The target is a DUF2188 domain-containing protein from Solirubrobacter.

Target sequence: MTSAAPLHVIPHRLGTWHVQREGEEEPLSEHGSETEAELAATRDAGGADVFVHDRYERVHIAGCADE

Starting antibody Fv, with heavy chain (HC) and light chain (LC) each numbered sequentially: VH: EVQLVESGGGLVQPGGSLRLSCAASGFTSKYQEWHWVRQAPGKGLEWVAEFEAFFNKIYYADSVKGRFTISADTSKNTAYLQMNSLRAEDTAVYYCARIDPGGLLSAFTSHLAYWGQGTLVTVSS VL: DIQMTQSPSSLSASVGDRVTITCRASQSIGNILAWYQQKPGKAPKLLIYSASTLQSGVPSRFSGSRSGTDFTLTISSLQPEDFATYYCQQSFGDTFTFGQGTKVEIK

Predicted starting complex, target first:
């Protein structure tokens, strides 16, 4: 059992998105859409939370749906 | 200690070319985001170009598109600005600047934490 | 391009005064705004990023705030070393733009 740091899906310029692990200085990957970045982050999360940011610095947790 | 040192400025005729260099030291991250910002004598700041060397992303101000080319050699921790078809309005002190890569959102906000002292480019007949 | 309208263009103040400088963005940019200080013959120095986050090593008398598209830099008690020109800069768009600058002078 490992507690991996959260991943962040972060918008970048010209419609691209970065996946970055919290605490790391370098992004893991770049994607052409939020959806692609979110899928990649969820796949790589290892059970950690995935935080999705928008261009206005609002944040939500990926895959978390209120029921 | 973090340092940025620009070089290559000088006097050039309209239509001429000049290549600026910016040598960086004290940076350890492979995520490198380089910026050039210029300031005409007695005027305000104008952003010119960005090179983000990790994903190879390049951006230009409209005023320089097609004439200027930004590049970097990450192994030498050095960025370049190739300036072609120079005009009198390109006369300015050219600053090199970089983000601080240590923050989670530094690449998103692109705030310029480190600056060189500038190199003067004069375009004059 | 996103226009940054900075005001005033200059002001005169005395040591100890509270100084406010504003920038207005031509569209919503969230908090993606920075403030820089520049003294004559020197490179700009980052003061504030993300509208209100103080850069490391910057004195706590500097602060920033946002209301909608209006951004404010405040110096709570002006010091002799604070006489300089101040610029805001947005980095929300595909190209970055600076405000026109505000020169803070000795009264």
């Amino acid at each position: 059992m490992t507690s991996a740091a959260p991943l962040h899906v972060i918008p970048h310029r010209l419609g691209t998105w970065h996946v970055q692990r919290e605490g790391e200085e370098e992004p893991l990957s770049e994607h052409g859409s939020e959806t692609e970045a979110e899928l990649a982050a969820t796949r790589d999360a290892g059970g950690a939370d995935v935080f999705v940011h928008d261009r206005y610095e609002r944040v939500h947790i990926a895959g978390c749906a209120d029921e | 200690e973090v340092q940025l040192v620009e070089s290559g400025g000088g006097l050039v005729q309209p239509g001429g070319s000049l290549r600026l260099s910016c040598a960086a030291s004290g940076f350890t991250s492979k995520y490198q985001e380089w910026h050039w910002v210029r300031q005409a004598p007695g005027k305000g700041l104008e952003w010119v170009a960005e090179f983000e060397a990790f994903f190879n992303k390049i951006y230009y101000a409209d005023s320089v598109k097609g004439r200027f080319t930004i590049s970097a050699d990450t192994s030498k921790n050095t960025a370049y600005l190739q300036m072609n078809s120079l005009r009198a309005e390109d006369t300015a002190v050219y600053y090199c600047a970089r983000i601080d890569p240590g923050g989670l959102l530094s690449a998103f906000t692109s705030h310029l934490a480190y600056w060189g002292q500038g190199t003067l480019v004069t375009v004059s007949s | 391009d996103i226009q940054m309208t900075q005001s005033p263009s200059s002001l005169s103040a005395s040591v100890g005064d509270r100084v406010t400088i504003t920038c207005r963005a031509s569209q919503s940019i969230g908090n993606i705004l920075a403030w820089y200080q520049q003294k004559p013959g020197k490179a700009p120095k980052l003061l504030i990023y993300s509208a209100s986050t103080l850069q490391s090593g910057v004195p706590s008398r500097f602060s920033g705030s946002r209301s909608g598209t209006d951004f404010t830099l405040t110096i709570s008690s002006l010091q002799p070393e604070d006489f300089a020109t101040y610029y805001c800069q947005q980095s929300f768009g595909d190209t970055f733009t600076f405000g026109q600058g505000t020169k803070v002078e000795i009264k």

Nothing here was measured experimentally; all structures and effects on binding are computational predictions.

## Mutant 1: HC position 54

The HC Phe54Met variant is predicted to bind about as strongly as the starting design. Phe54, in CDR-H2, rests against target Glu26 and Pro27, and methionine covers the same residues. A flexible nonpolar chain therefore seems able to stand in for the ring. The starting sequence remains the working design.

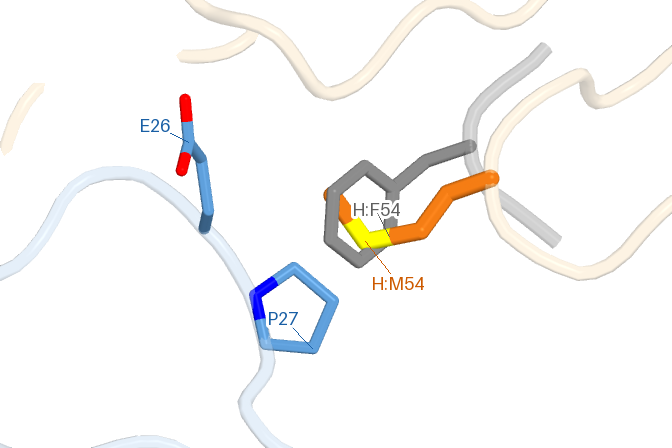
HC Phe54Met beside target Glu26 and Pro27, with the old side chain gray, the new one orange and target residues blue. Only one of the repeated predictions is pictured each time, with dashes for its possible hydrogen bonds; the text goes by what most predictions agree on, which may be fewer bonds.

## Mutant 2: LC position 28

With LC Ser28Thr introduced, predicted affinity holds roughly steady. Serine in this CDR-L1 position only grazes target Tyr56, whereas threonine, with its extra methyl group, sits against it. The added contact is apparently too modest to matter, and the change is not kept.

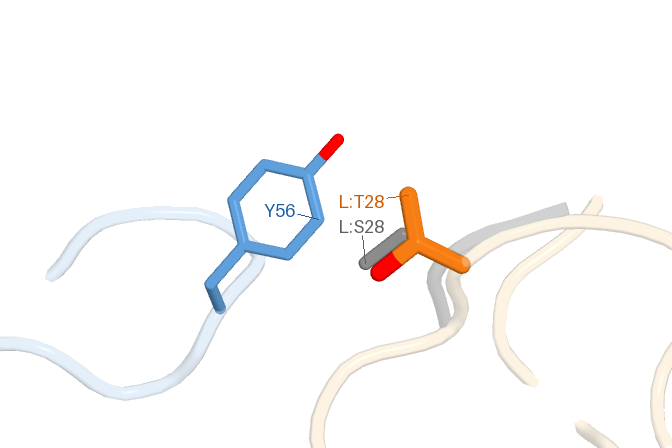
LC Ser28Thr beside target Tyr56.

## Mutant 3: HC position 28

With HC Thr28Tyr, modeled binding stays about level. Threonine in CDR-H1 only brushes target Glu25, and the much larger tyrosine finds no lasting contact. Extra bulk probably offers little at the rim of the interface, so Thr28 stays.

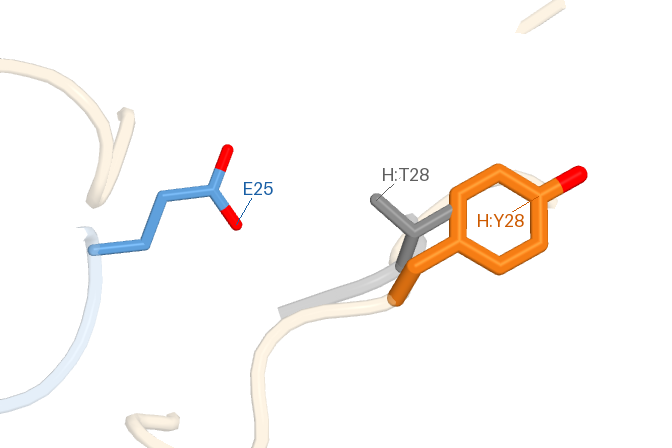
HC Thr28Tyr near target Glu25.

## Mutant 4: HC position 55

HC Phe55Ala is predicted to be roughly binding-neutral. The CDR-H2 phenylalanine lies across target His18, Pro27, Ser29 and Glu30, while alanine scarcely reaches Glu30. Neighboring HC Phe54 picks up Ser29, which may compensate in part, but the contacts do not fully explain why losing the ring costs so little. The working design keeps Phe55.

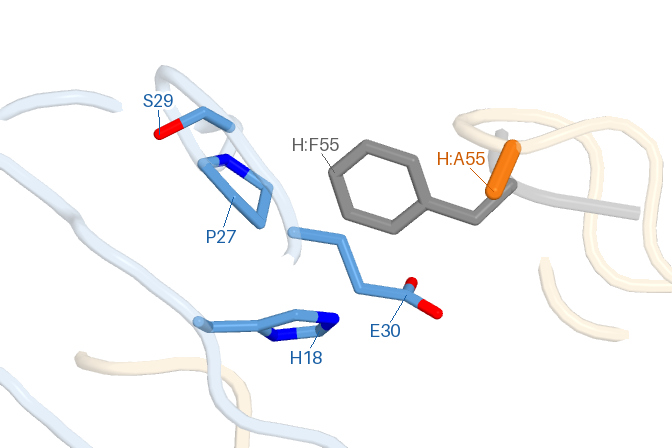
HC Phe55Ala with target His18, Pro27, Ser29 and Glu30.

## Mutant 5: HC position 57

The modeled complex suggests that HC Lys57His tightens binding relative to the working design. Lysine in CDR-H2 forms a salt bridge with target Glu30; histidine instead hydrogen-bonds to that glutamate and lies against it. An exposed salt bridge is often worth little because water competes for both charges, so a less flexible side chain offering both polar and surface contact may serve better.

Elsewhere, LC Ser50 gains a hydrogen bond to target Glu57 and the LC Gly93 backbone bonds to target Arg13, while contacts with target Ile10 and Leu14 thin out. His57 enters the working design.

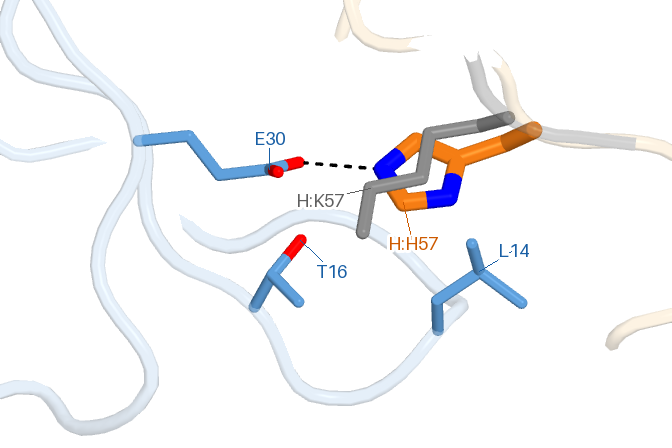
HC Lys57His with target Leu14, Thr16 and Glu30.

## Mutant 6: LC position 93

LC Gly93Phe modifies CDR-L3, and computed affinity remains about the same. The glycine's backbone hydrogen bond to target Arg13 disappears, and the ring only skims target Arg13, Leu14 and Arg55. HC Ser110 now hydrogen-bonds to Arg13, perhaps offsetting the loss. Gly93 stays.

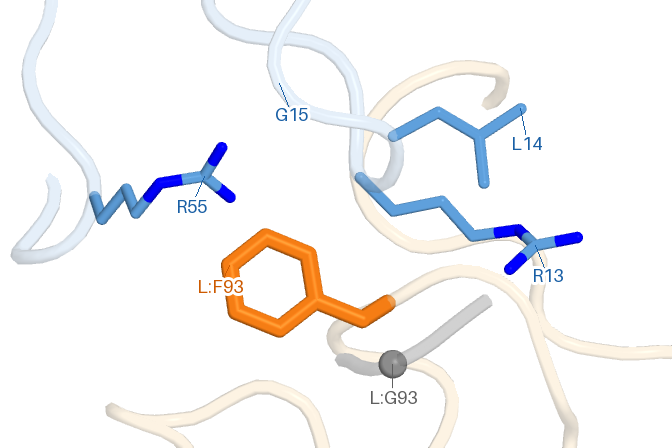
LC Gly93Phe with target Arg13, Leu14, Gly15 and Arg55, the old binder overlaid on the new pose.

## Mutant 7: changes in both chains

The variant carrying HC Tyr59Met + HC Gly103Asn + LC Asn31His + LC Asp94Arg is expected to bind about as well as the working design. HC Tyr59 lies against target Arg13 and Leu14, whereas methionine barely reaches Leu14. HC position 103 has no stable contact before or after. LC His31 and LC Arg94 turn glancing contacts into closer ones, with target Glu57 and Leu14 respectively.

Gains and losses may cancel, but the individual effects cannot be separated. None of these changes is carried forward.

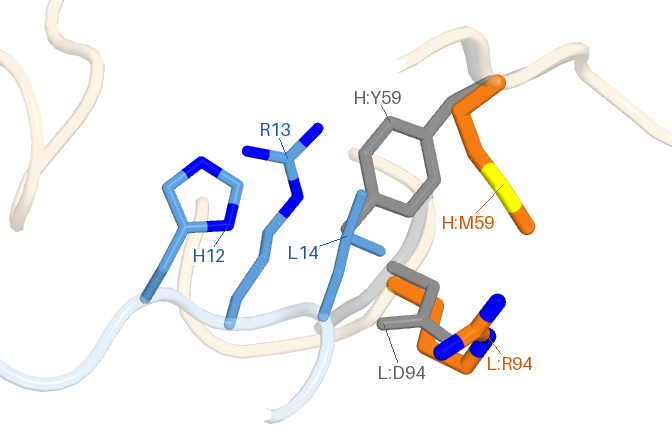
LC Asp94Arg and HC Tyr59Met with target His12, Arg13 and Leu14.

## Mutant 8: HC position 59

With HC Tyr59His introduced, predicted affinity is essentially unchanged. The smaller ring in CDR-H2 keeps target Leu14 but lets go of Arg13. As the previous mutant also hints, the tyrosine's contact with Arg13 seems dispensable. The working design is unaltered.

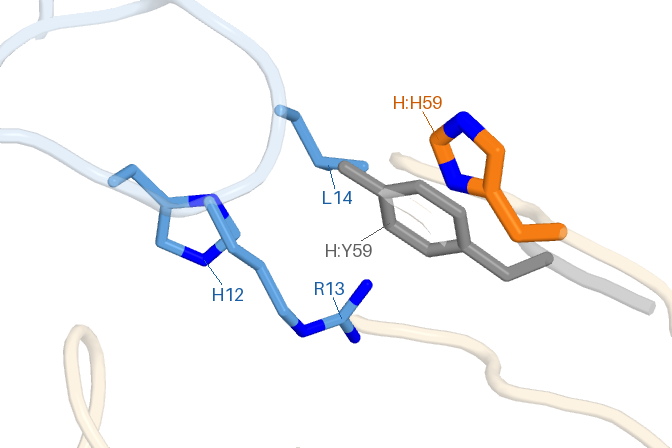
HC Tyr59His with target His12, Arg13 and Leu14.

## Mutant 9: HC position 108

With HC Phe108Ser, predicted binding improves. The CDR-H3 phenylalanine presses against target Ile10, Pro11, Arg55 and Glu57, while serine makes only light contact in this region. Around it, HC Leu105 regains target Ile10, LC Asp94 regains Leu14, and LC Asn31 takes over from LC Ile32 against Glu57.

Serine's own contacts do not explain the gain. A small polar residue may suit the charged surroundings and let nearby loops settle, a reminder that a heavily contacting side chain need not be a helpful one. Ser108 joins the working design.

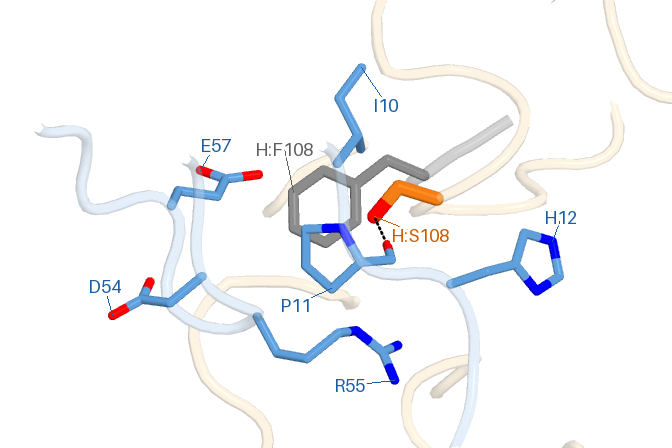
HC Phe108Ser with target Ile10, Pro11, His12, Arg55 and Glu57.

## Mutant 10: HC position 106

HC Ser106Thr is a predicted gain for binding. Serine has no stable contact, but threonine meets target Ile10 and hydrogen-bonds to Glu57. Its methyl and hydroxyl groups suit such a mixed surface.

The surrounding CDR-H3 backbone also engages: HC Gly103 bonds to target Gln20, and HC Leu105 to His12 and Gln20, although Leu105 leaves Ile10. Threonine's branched side chain may favor a loop shape that presents these backbone groups. Thr106 is carried forward.

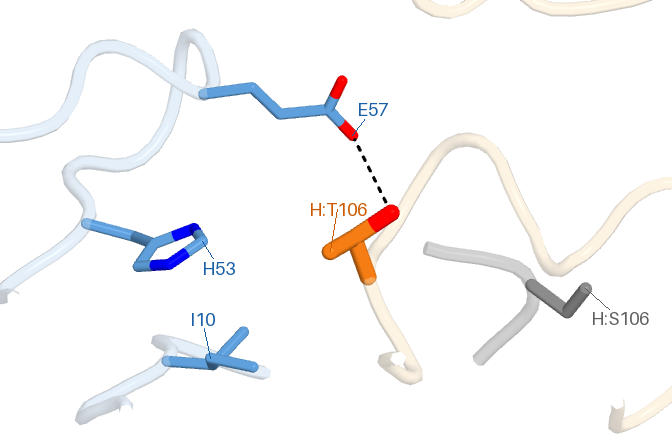
HC Ser106Thr with target Ile10, His53 and Glu57, the old binder overlaid on the new pose.

## Mutant 11: HC positions 59, 100, 101 and 110

The model suggests that HC Tyr59Lys + Asp100Asn + Pro101Val + Ser110Tyr strengthens binding over the working design. Lys59 keeps target Leu14 and gives up Arg13. In CDR-H3, Val101 rests on target Glu25, which proline only grazed, and Tyr110 reaches target His12 where serine had no stable contact. Position 100 stays out of contact.

Adding a lysine and removing an aspartate also makes the binder more positive, which could suit this acidic target. HC Thr106 loses its contacts with target Ile10 and Glu57, while HC Ala107 moves against Glu57 and HC His57 gains Leu14. No single change can take the credit, and all four enter the working design.

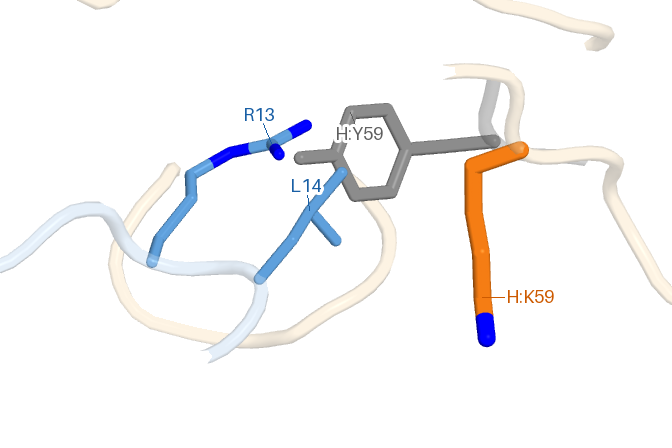
HC Tyr59Lys with target Arg13 and Leu14.

## Mutant 12: HC position 103

HC Gly103Asn alters CDR-H3, and predicted affinity falls. The backbone hydrogen bond to target Gln20 survives, and HC His57 loses Leu14 some way off, so the local contacts offer no clear explanation.

This change was part of the roughly neutral mutant 7, when position 103 had no stable contact. Now that it engages the target, glycine's small size or backbone freedom may matter more. Gly103 stays.

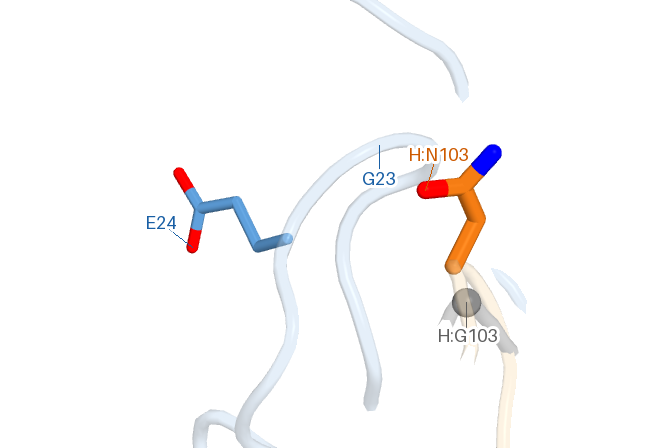
HC Gly103Asn near target Gly23 and Glu24.

## Mutant 13: changes in both chains

The variant with HC His57Leu + HC Leu104Gly + LC Phe92Tyr + LC Phe96Asp is predicted to bind far less strongly than the working design. HC Leu57 still touches target Glu30 but cannot hydrogen-bond through its side chain. HC Gly104 gives up the leucine's hold on target His8, Ile10 and Gln20. LC Tyr92 keeps contact with target Arg55, but loses Tyr56 and trades its backbone bond to Arg55 for one to Gly15.

LC Asp96 forms a salt bridge with target Arg13, where phenylalanine had rested, but HC Glu50 loses its own bridge to that arginine. The binder shifts on the target, bringing HC Glu52 near the like charge of target Glu30. Lost packing and repulsion are plausible causes, though no one change can be blamed. All are discarded.

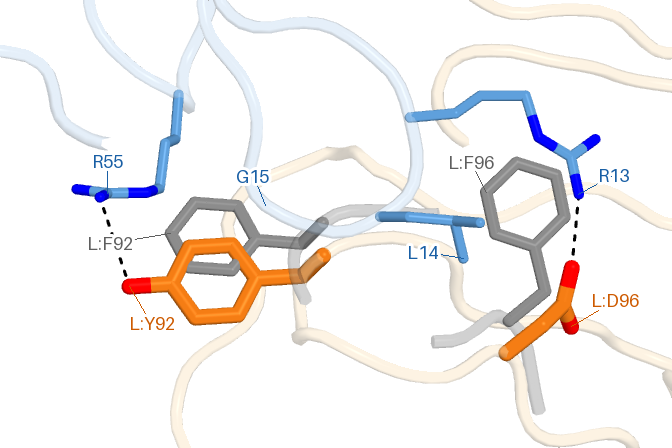
LC Phe92Tyr and LC Phe96Asp with target Arg13, Leu14, Gly15 and Arg55, the old binder overlaid on the new pose.

## Mutant 14: LC position 96

With LC Phe96Trp introduced, computed affinity stays about level. Either ring in CDR-L3 lies against target Arg13, a common pairing for aromatic and guanidinium groups. HC Glu33 gains a salt bridge to Arg13 without evident benefit. The site seems to tolerate a larger ring without rewarding it, and Phe96 stays.

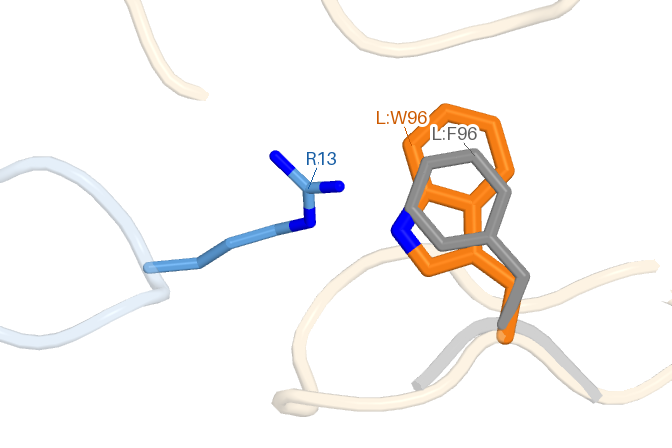
LC Phe96Trp beside target Arg13.

## Mutant 15: HC position 105

With HC Leu105Pro, predicted binding weakens sharply. Leucine rests on target Pro27 and bonds through its backbone to Gln20; proline loses both and meets His18 instead. CDR-H1 suffers too, as HC Ser29 and Lys30 lose their hydrogen bonds to target Glu26.

Proline has no backbone NH to donate and restricts loop shape, either of which could disrupt this part of CDR-H3. New bonds from HC His57 to target His12 and Thr16 evidently do not compensate. The change is dropped.

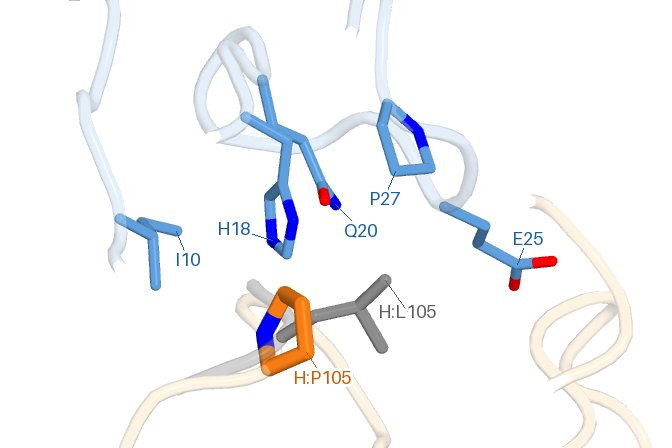
HC Leu105Pro with target Ile10, His18, Gln20, Glu25 and Pro27.

## Mutant 16: HC position 105

HC Leu105Ile is close to binding-neutral in the prediction. Isoleucine preserves the backbone bond to target Gln20 and the contact with Pro27, although HC Val101 leaves target Glu25 and HC Ser108 loses a hydrogen bond to Glu57. Taken with proline, this suggests that the position needs an ordinary backbone and a nonpolar side chain, whose branching matters little. Leu105 stays.

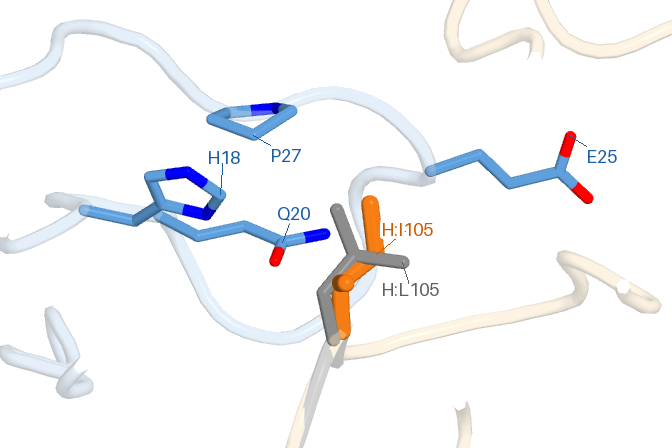
HC Leu105Ile with target His18, Gln20, Glu25 and Pro27.

## The resulting design

The best design overall is mutant 11, carrying HC Lys57His + Tyr59Lys + Asp100Asn + Pro101Val + Ser106Thr + Phe108Ser + Ser110Tyr with the LC unchanged. It is predicted to bind far more strongly than the start, and its interface is modeled with confidence.

Final sequence: VH: EVQLVESGGGLVQPGGSLRLSCAASGFTSKYQEWHWVRQAPGKGLEWVAEFEAFFNHIKYADSVKGRFTISADTSKNTAYLQMNSLRAEDTAVYYCARINVGGLLTASTYHLAYWGQGTLVTVSS VL: DIQMTQSPSSLSASVGDRVTITCRASQSIGNILAWYQQKPGKAPKLLIYSASTLQSGVPSRFSGSRSGTDFTLTISSLQPEDFATYYCQQSFGDTFTFGQGTKVEIK

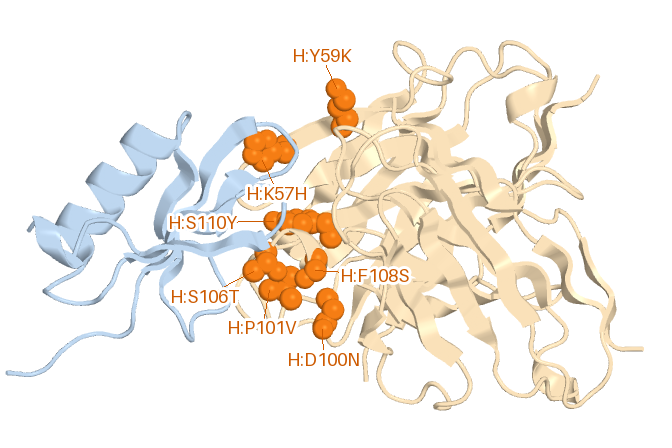
The whole final complex, with the target pale blue, the binder pale orange and side chains that differ from the start as orange spheres.

## What the target wants

The predictions favor a CDR-H3 that fits closely against the target's strands. HC Gly103 and Leu105 offer backbone hydrogen bonds to target Gln20, nonpolar HC Leu104 covers target His8, Ile10 and Gln20, and leucine or isoleucine at HC 105 meets target Pro27. Threonine is favored at HC 106, though its direct contacts do not persist. Small, polar serine is favored at HC 108, where it ends up hydrogen-bonding to target Glu57. HC Val101 and Tyr110 extend the contact to target Glu25 and His12, but are supported only as part of a group.

Around this loop, the models favor histidine at HC 57 for target Glu30. Target Arg13 is held by acidic HC Glu50 and an aromatic ring at LC 96, target Arg55 and Tyr56 by LC Phe92, and target Glu26 by hydrogen bonds from CDR-H1. HC positions 28, 54, 55 and 59 and LC positions 28 and 93 appear tolerant of the replacements tried.

The predictions argue against proline at HC 105, asparagine at HC 103 once it engages the target, and a bulky phenylalanine at HC 108. More tentatively, they warn against stripping the side chain from HC 104 or putting an acid in place of the ring at LC 96, changes seen only together with others.